How does a binder grip a face built largely of β-strands, where long, positively charged side chains lie beside aromatic rings and exposed backbone? Burying such a surface takes away its water, so its polar groups need new partners while its greasy parts need a close fit. The target here is the bacterial UPF0235 protein A3I75_03880, and the binder is a nanobody of 113 residues, numbered sequentially along the chain.

Target: MARYRIKVVPRSSKNQVIRLDSGVLKVKLMAPPVEGRANRALLQVLADHFGVKKSSIRLVAGETSSHKWVEIL

Starting nanobody: QVQLQESGGGLVQAGGSLRLSCAASGNISPDDPRGWYRQAPGKEREFVAAIFSDDRTFYADSVKGRFTISRDNAKNTVYLQMNSLKPEDTAVYYCASDWDDYWGQGTQVTVSS

All structures and outcomes are computed rather than measured, with a model's score for the interface judging each mutation. Every mutant is compared with the parent sequence, meaning the best design up to that point.

At the outset, the nanobody's framework meets the target's Arg3, Arg5 and Trp69. Its CDR2 loop covers the target's Val60 to Gly62, while CDR3 reaches the target's Lys7, Ser22, Val24 and His67.

Q: What does P33V do in CDR1?

A: Predicted affinity increases, and this mutant becomes the parent sequence. Proline rests against the target's His67, and valine does the same. The contacts therefore leave the gain unexplained, though a small branched side chain may fit the histidine ring better, or the loop may benefit from a freer backbone.

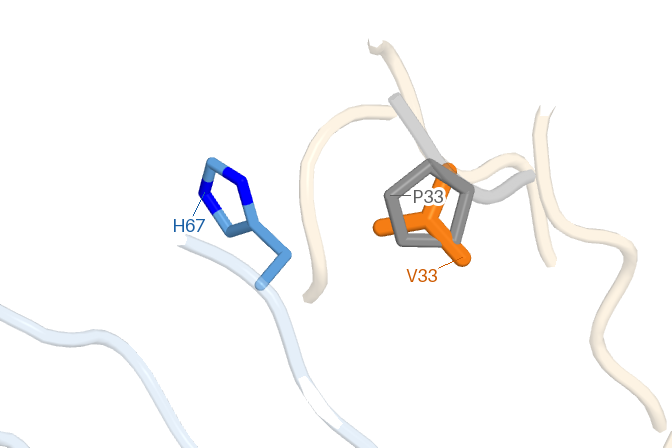
P33V beside the target's His67, with the old side chain gray, the new one orange and target residues blue. Here and below, any dashes link polar atoms that lie close in one sampled model; the discussion ignores those that don't recur across predictions.

Q: What about V33Y together with F52M in CDR2?

A: This mutant is far inferior by the score, and the model cannot place it reliably. In the parent, Val33 touches the target's His67, and Phe52 lies across the target's Ala61, Gly62, His67, Lys68 and Trp69. Tyrosine may crowd the histidine, or flexible methionine may be a poor substitute for a flat ring. The pair cannot tell us which.

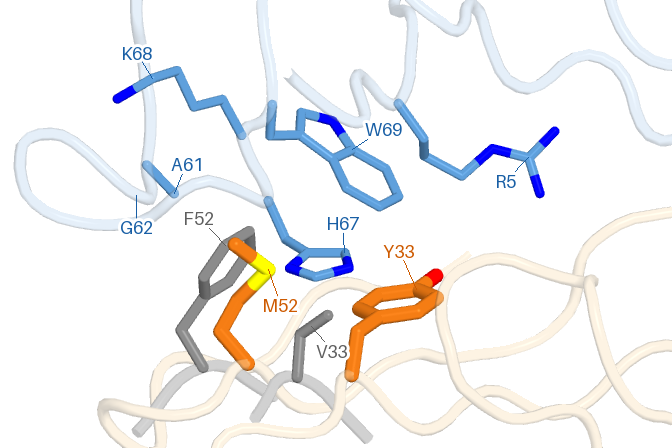
F52M and V33Y with the target's Arg5, Ala61, Gly62 and His67 to Trp69.

Q: Suppose we combine F52V with W99R in CDR3?

A: Predicted affinity decreases sharply, and no dependable complex emerges. The parent's Trp99 covers the target's Arg5, Val24 and His67 and hydrogen-bonds to the backbone of its Ile6. Two aromatic rings disappear at once, and a positive charge arrives in an already basic neighborhood. Either mutation could account for the loss.

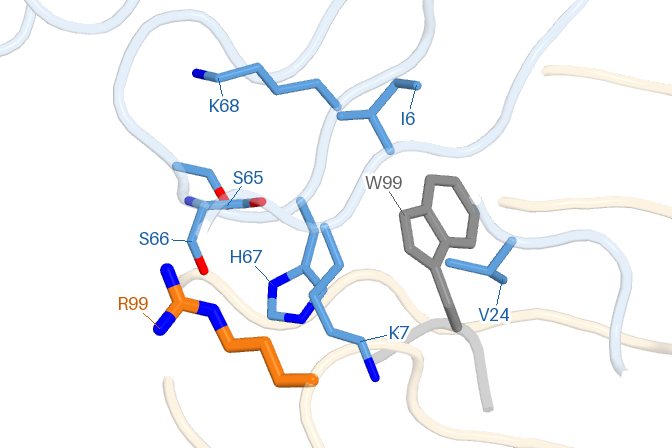
W99R, laid onto the parent's pose, near the target's Ile6, Lys7, Val24 and His67.

Q: How do P30A and V33P in CDR1 fare with S53D in CDR2?

A: The mutant is much inferior by the score, with its position on the target uncertain. V33P undoes the earlier gain beside the target's His67, yet the starting design docks with proline there. That suggests a contribution from the other mutations, perhaps through loop shape, although neither Pro30 nor Ser53 has a steady target contact.

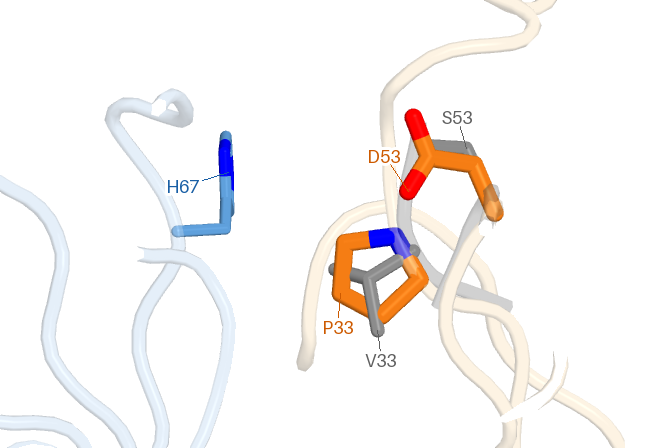
V33P and S53D with the target's His67.

Q: What follows from R56K in CDR2 and D98N in CDR3?

A: The pair is superior by the score, and both mutations enter the parent sequence. Lys56 keeps arginine's hydrogen bond to the backbone of the target's Val60 and adds contact with its Ala61. Asn98 sits against the target's His67 just as aspartate does, but without the charge. A slimmer cation may fit the strand better, or a neutral amide may be cheaper to bury; the credit cannot be divided.

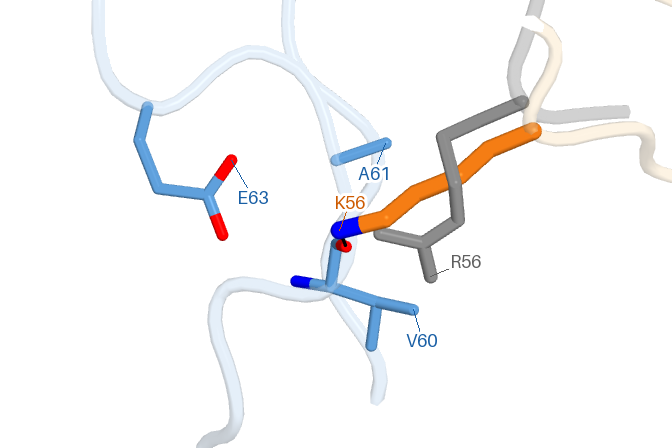
R56K with the target's Val60, Ala61 and Glu63.

Q: What does a single added hydroxyl do, in F52Y?

A: Predicted affinity decreases, so Phe52 stays. Tyrosine still touches the target's Ala61 and Gly62, but trades nonpolar contact with its Lys68 and Trp69 for hydrogen bonds to the backbone of His67 and Trp69. The target's His67 also gains a hydrogen bond from the binder's Asp101 while losing touch with Val33. Apparently the new polar bonds do not repay the lost packing and the cost of taking a hydroxyl out of water.

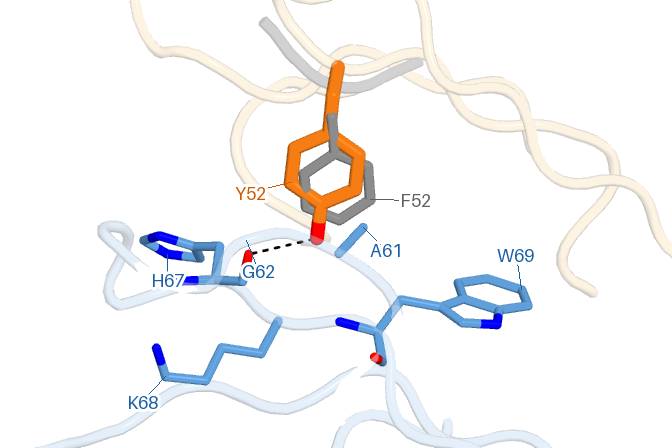
F52Y with the target's Ala61, Gly62 and His67 to Trp69.

Q: What if P30S and D32E in CDR1 accompany D54S in CDR2?

A: Predicted affinity increases, and the parent sequence takes on all three. None of the original residues holds a steady target contact, and neither do the two serines. Glu32, one methylene longer than aspartate, now hydrogen-bonds to the target's Ser65 and His67, and the binder's Phe52 picks up contact with that histidine. The longer reach is a plausible explanation, although D32E is not tested alone.

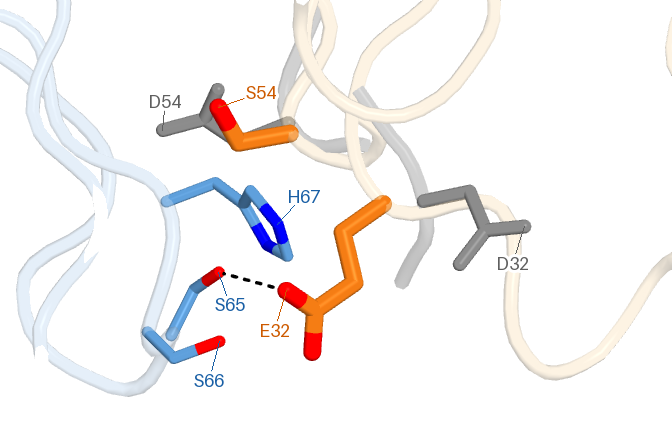
D32E and D54S with the target's Ser65, Ser66 and His67.

Q: Where do D55G, T57A and F58V, all in CDR2, leave us?

A: The mutant is about level by the score, and the parent is kept. Positions 55 and 57 have no steady contacts before or after. Phe58 spans the target's Val60, Ala61 and Trp69, whereas valine reaches only Trp69. The hydrogen bonds from the binder's Glu32 and Lys56 also vanish. In exchange, its Asp31 gains a backbone hydrogen bond with the target's Ser65, Trp99 meets the target's Lys68, and Asp100 meets its Val24. These gains may offset the losses.

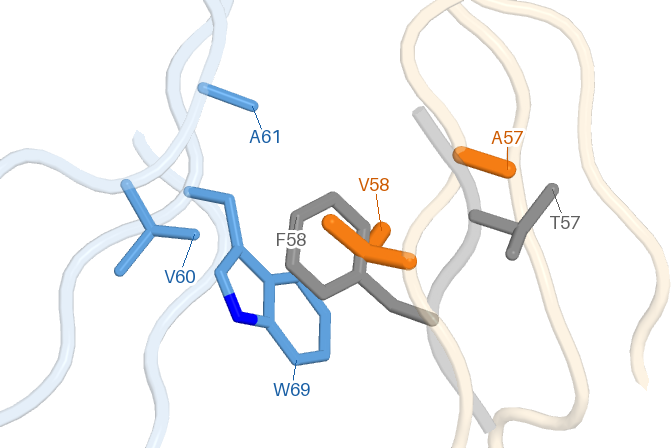
F58V and T57A with the target's Val60, Ala61 and Trp69.

Q: And F52Y with F58M and N98H?

A: Here predicted affinity decreases greatly. Tyr52 hydrogen-bonds to the backbone of the target's His67 but again gives up its Lys68 and Trp69. Met58 keeps the target's Val60 and Trp69 while losing Ala61, and His98 touches the target's His67 as asparagine does. The binder's Glu32 and Lys56 lose their hydrogen bonds, while Tyr37, Trp99 and Asp100 gain some packing. F52Y is unfavorable alone and probably contributes, but the other mutations may deepen the loss.

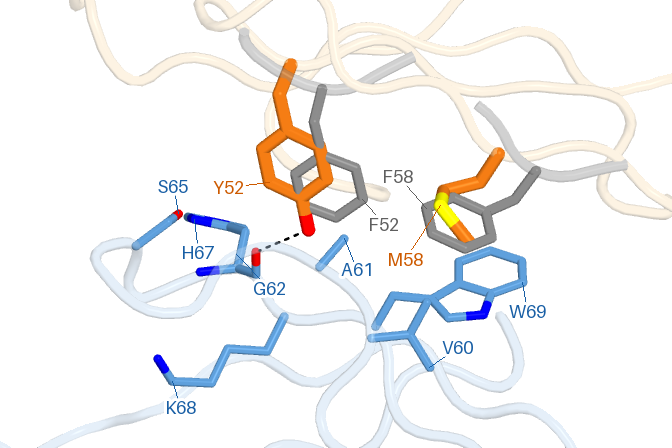
F52Y and F58M with target residues including Val60, Ala61, His67 and Trp69.

Q: What happens with V33F, F58M and, in CDR3, D101E?

A: The mutant is far inferior by the score, and the model settles on no trustworthy arrangement. A bulky ring replaces valine beside the target's His67, a flexible chain replaces the ring against its Trp69, and the acid paired with its Lys7 grows longer. Both mutants with an aromatic residue at 33 fare badly, which hints at limited room, but each carries other mutations.

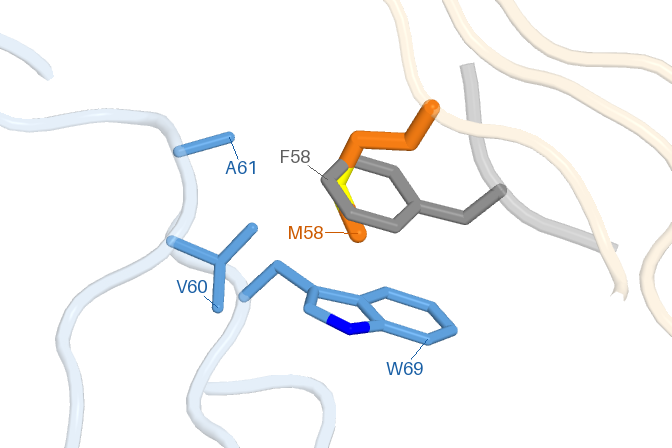
F58M with the target's Val60, Ala61 and Trp69.

Q: What does W99R do by itself?

A: Predicted affinity decreases steeply, with no reliable docking, and this time one mutation is responsible. In the current parent, Trp99 lies against the target's Arg5, Lys7, Val24 and His67 and hydrogen-bonds to its Ile6 backbone. An indole offers a broad face to such side chains along with a hydrogen-bond donor. Arginine can donate too, but it probably fills the space poorly and is repelled by the neighboring cations.

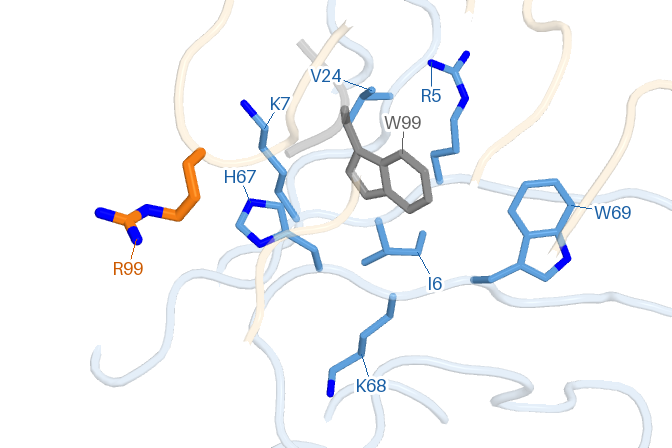
W99R, laid onto the parent's pose, among target residues including Arg5, Ile6, Lys7, Val24 and His67.

Q: And D55G by itself?

A: Predicted affinity is essentially unchanged, and the parent keeps Asp55. Neither aspartate nor glycine makes a steady contact with the target, so this CDR2 side chain seems to contribute little.

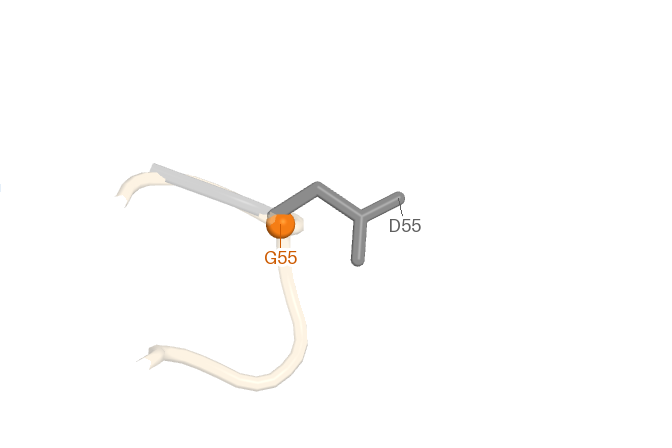
D55G, with no target residue near enough to be drawn.

Q: How does CDR2 respond to F52L and K56M?

A: By the score the mutant is greatly inferior, and its placement is unresolved. The parent's Lys56 now forms a salt bridge with the target's Glu63, besides its contacts with Val60 and Ala61. Methionine has a similar length but can supply neither the charge nor the hydrogen-bond donor. Leucine stays greasy but lacks the flat face that Phe52 presents to the target. Both losses could matter.

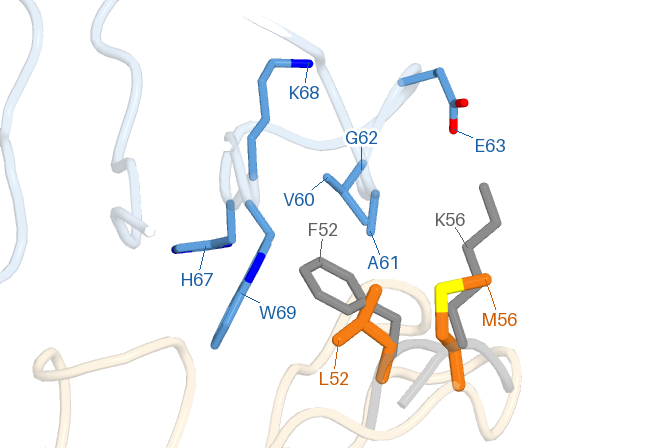
F52L and K56M with the target's Val60 to Glu63 and His67 to Trp69.

Q: What comes of K56P with D100S in CDR3?

A: There is a large decrease in predicted affinity. Pro56 retains contact with the target's Ala61 but loses the Val60 hydrogen bond and the Glu63 salt bridge. Asp100 pairs with the target's Lys7 and hydrogen-bonds to its Ser22, whereas serine only grazes Ser22 and Val24. The binder's Glu32 loses its hydrogen bonds and Trp99 slips off the target's Lys7, with some new packing from Asp31 and Trp99. Removing salt bridges on both sides of the interface is a likely cause.

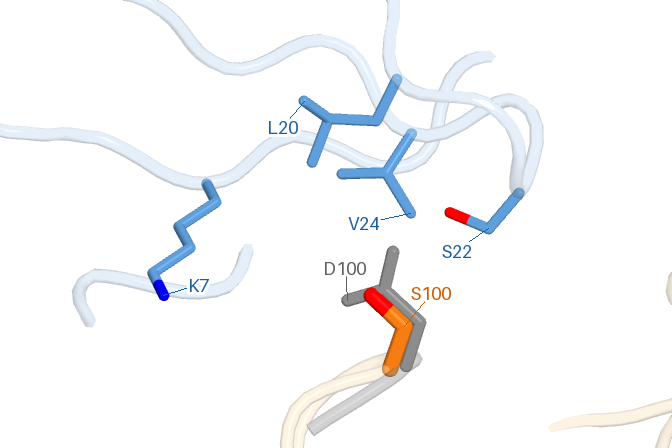
D100S with the target's Lys7, Leu20, Ser22 and Val24.

Q: What about K56V and D100Y at those same positions?

A: This mutant is far inferior by the score and cannot be positioned with confidence. Valine cannot pair with the target's Glu63, nor can tyrosine balance the charge of its Lys7. The result again suggests that these charges matter, without separating one from the other.

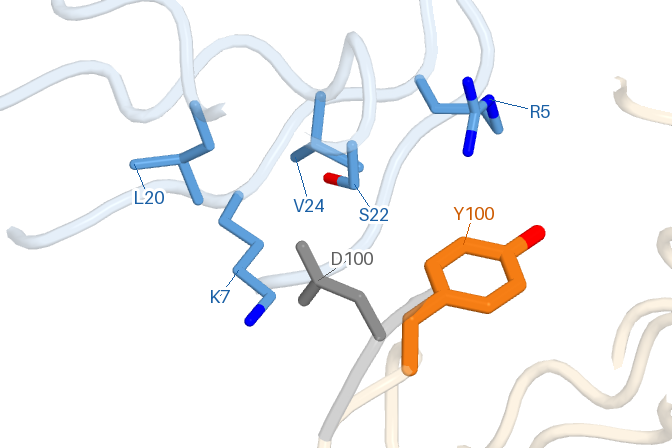
D100Y, laid onto the parent's pose, near the target's Arg5, Lys7, Leu20, Ser22 and Val24.

Q: What do F58M and N98I do together?

A: Predicted affinity decreases drastically, leaving no credible model of the complex. The mutant gives up the ring against the target's Val60, Ala61 and Trp69, and puts a branched hydrocarbon in place of the amide beside its His67. All three mutants containing Met58 fare badly, but none isolates it, and valine is tolerated there in another combination.

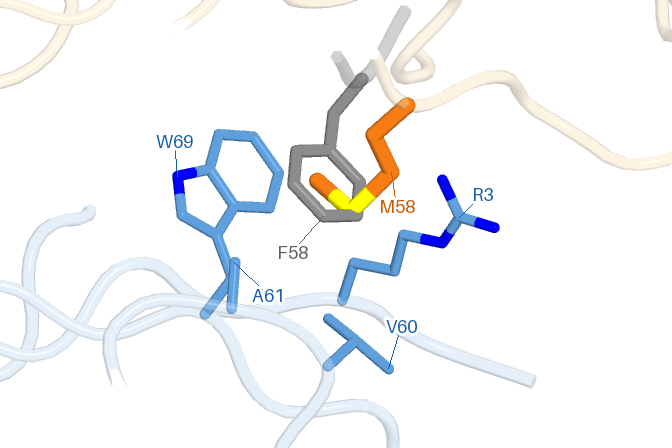
F58M with the target's Arg3, Val60, Ala61 and Trp69.

The best design overall carries P30S, D32E, P33V, D54S, R56K and D98N. It is far superior to the start by the score, and its interface is predicted with confidence.

Final nanobody: QVQLQESGGGLVQAGGSLRLSCAASGNISSDEVRGWYRQAPGKEREFVAAIFSSDKTFYADSVKGRFTISRDNAKNTVYLQMNSLKPEDTAVYYCASNWDDYWGQGTQVTVSS

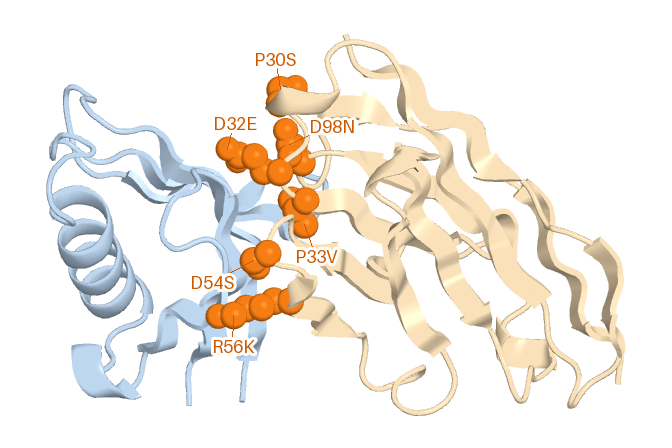
The final complex, with the target pale blue, the binder pale orange and side chains that differ from the start as orange spheres.

What, then, does this target want from a binder? The predictions favor an aromatic center, with Trp99 among the target's Arg5, Lys7, Val24 and His67, and Phe52 across its Ala61, Gly62 and His67 to Trp69. The binder's Phe47 and Phe58 also cover the target's Trp69, though position 58 may have some latitude. Around the target's His67, the favored design has compact Val33, neutral Asn98 and a Glu32 long enough to hydrogen-bond there and at Ser65.

Complementary polar groups surround that center. The binder's Lys56 meets the target's Glu63 and Val60 backbone, and Asp100 and Asp101 meet its Lys7. In the framework, which no mutant probes, Asp61 pairs with the target's Arg3 and Tyr37 hydrogen-bonds to its Arg5.

The predictions argue most directly against arginine at binder position 99 and tyrosine at 52. With less certainty, because the mutations come in groups, they also disfavor large rings at 33, aliphatic residues at 52, methionine at 58, and removing the charges at 56 and 100.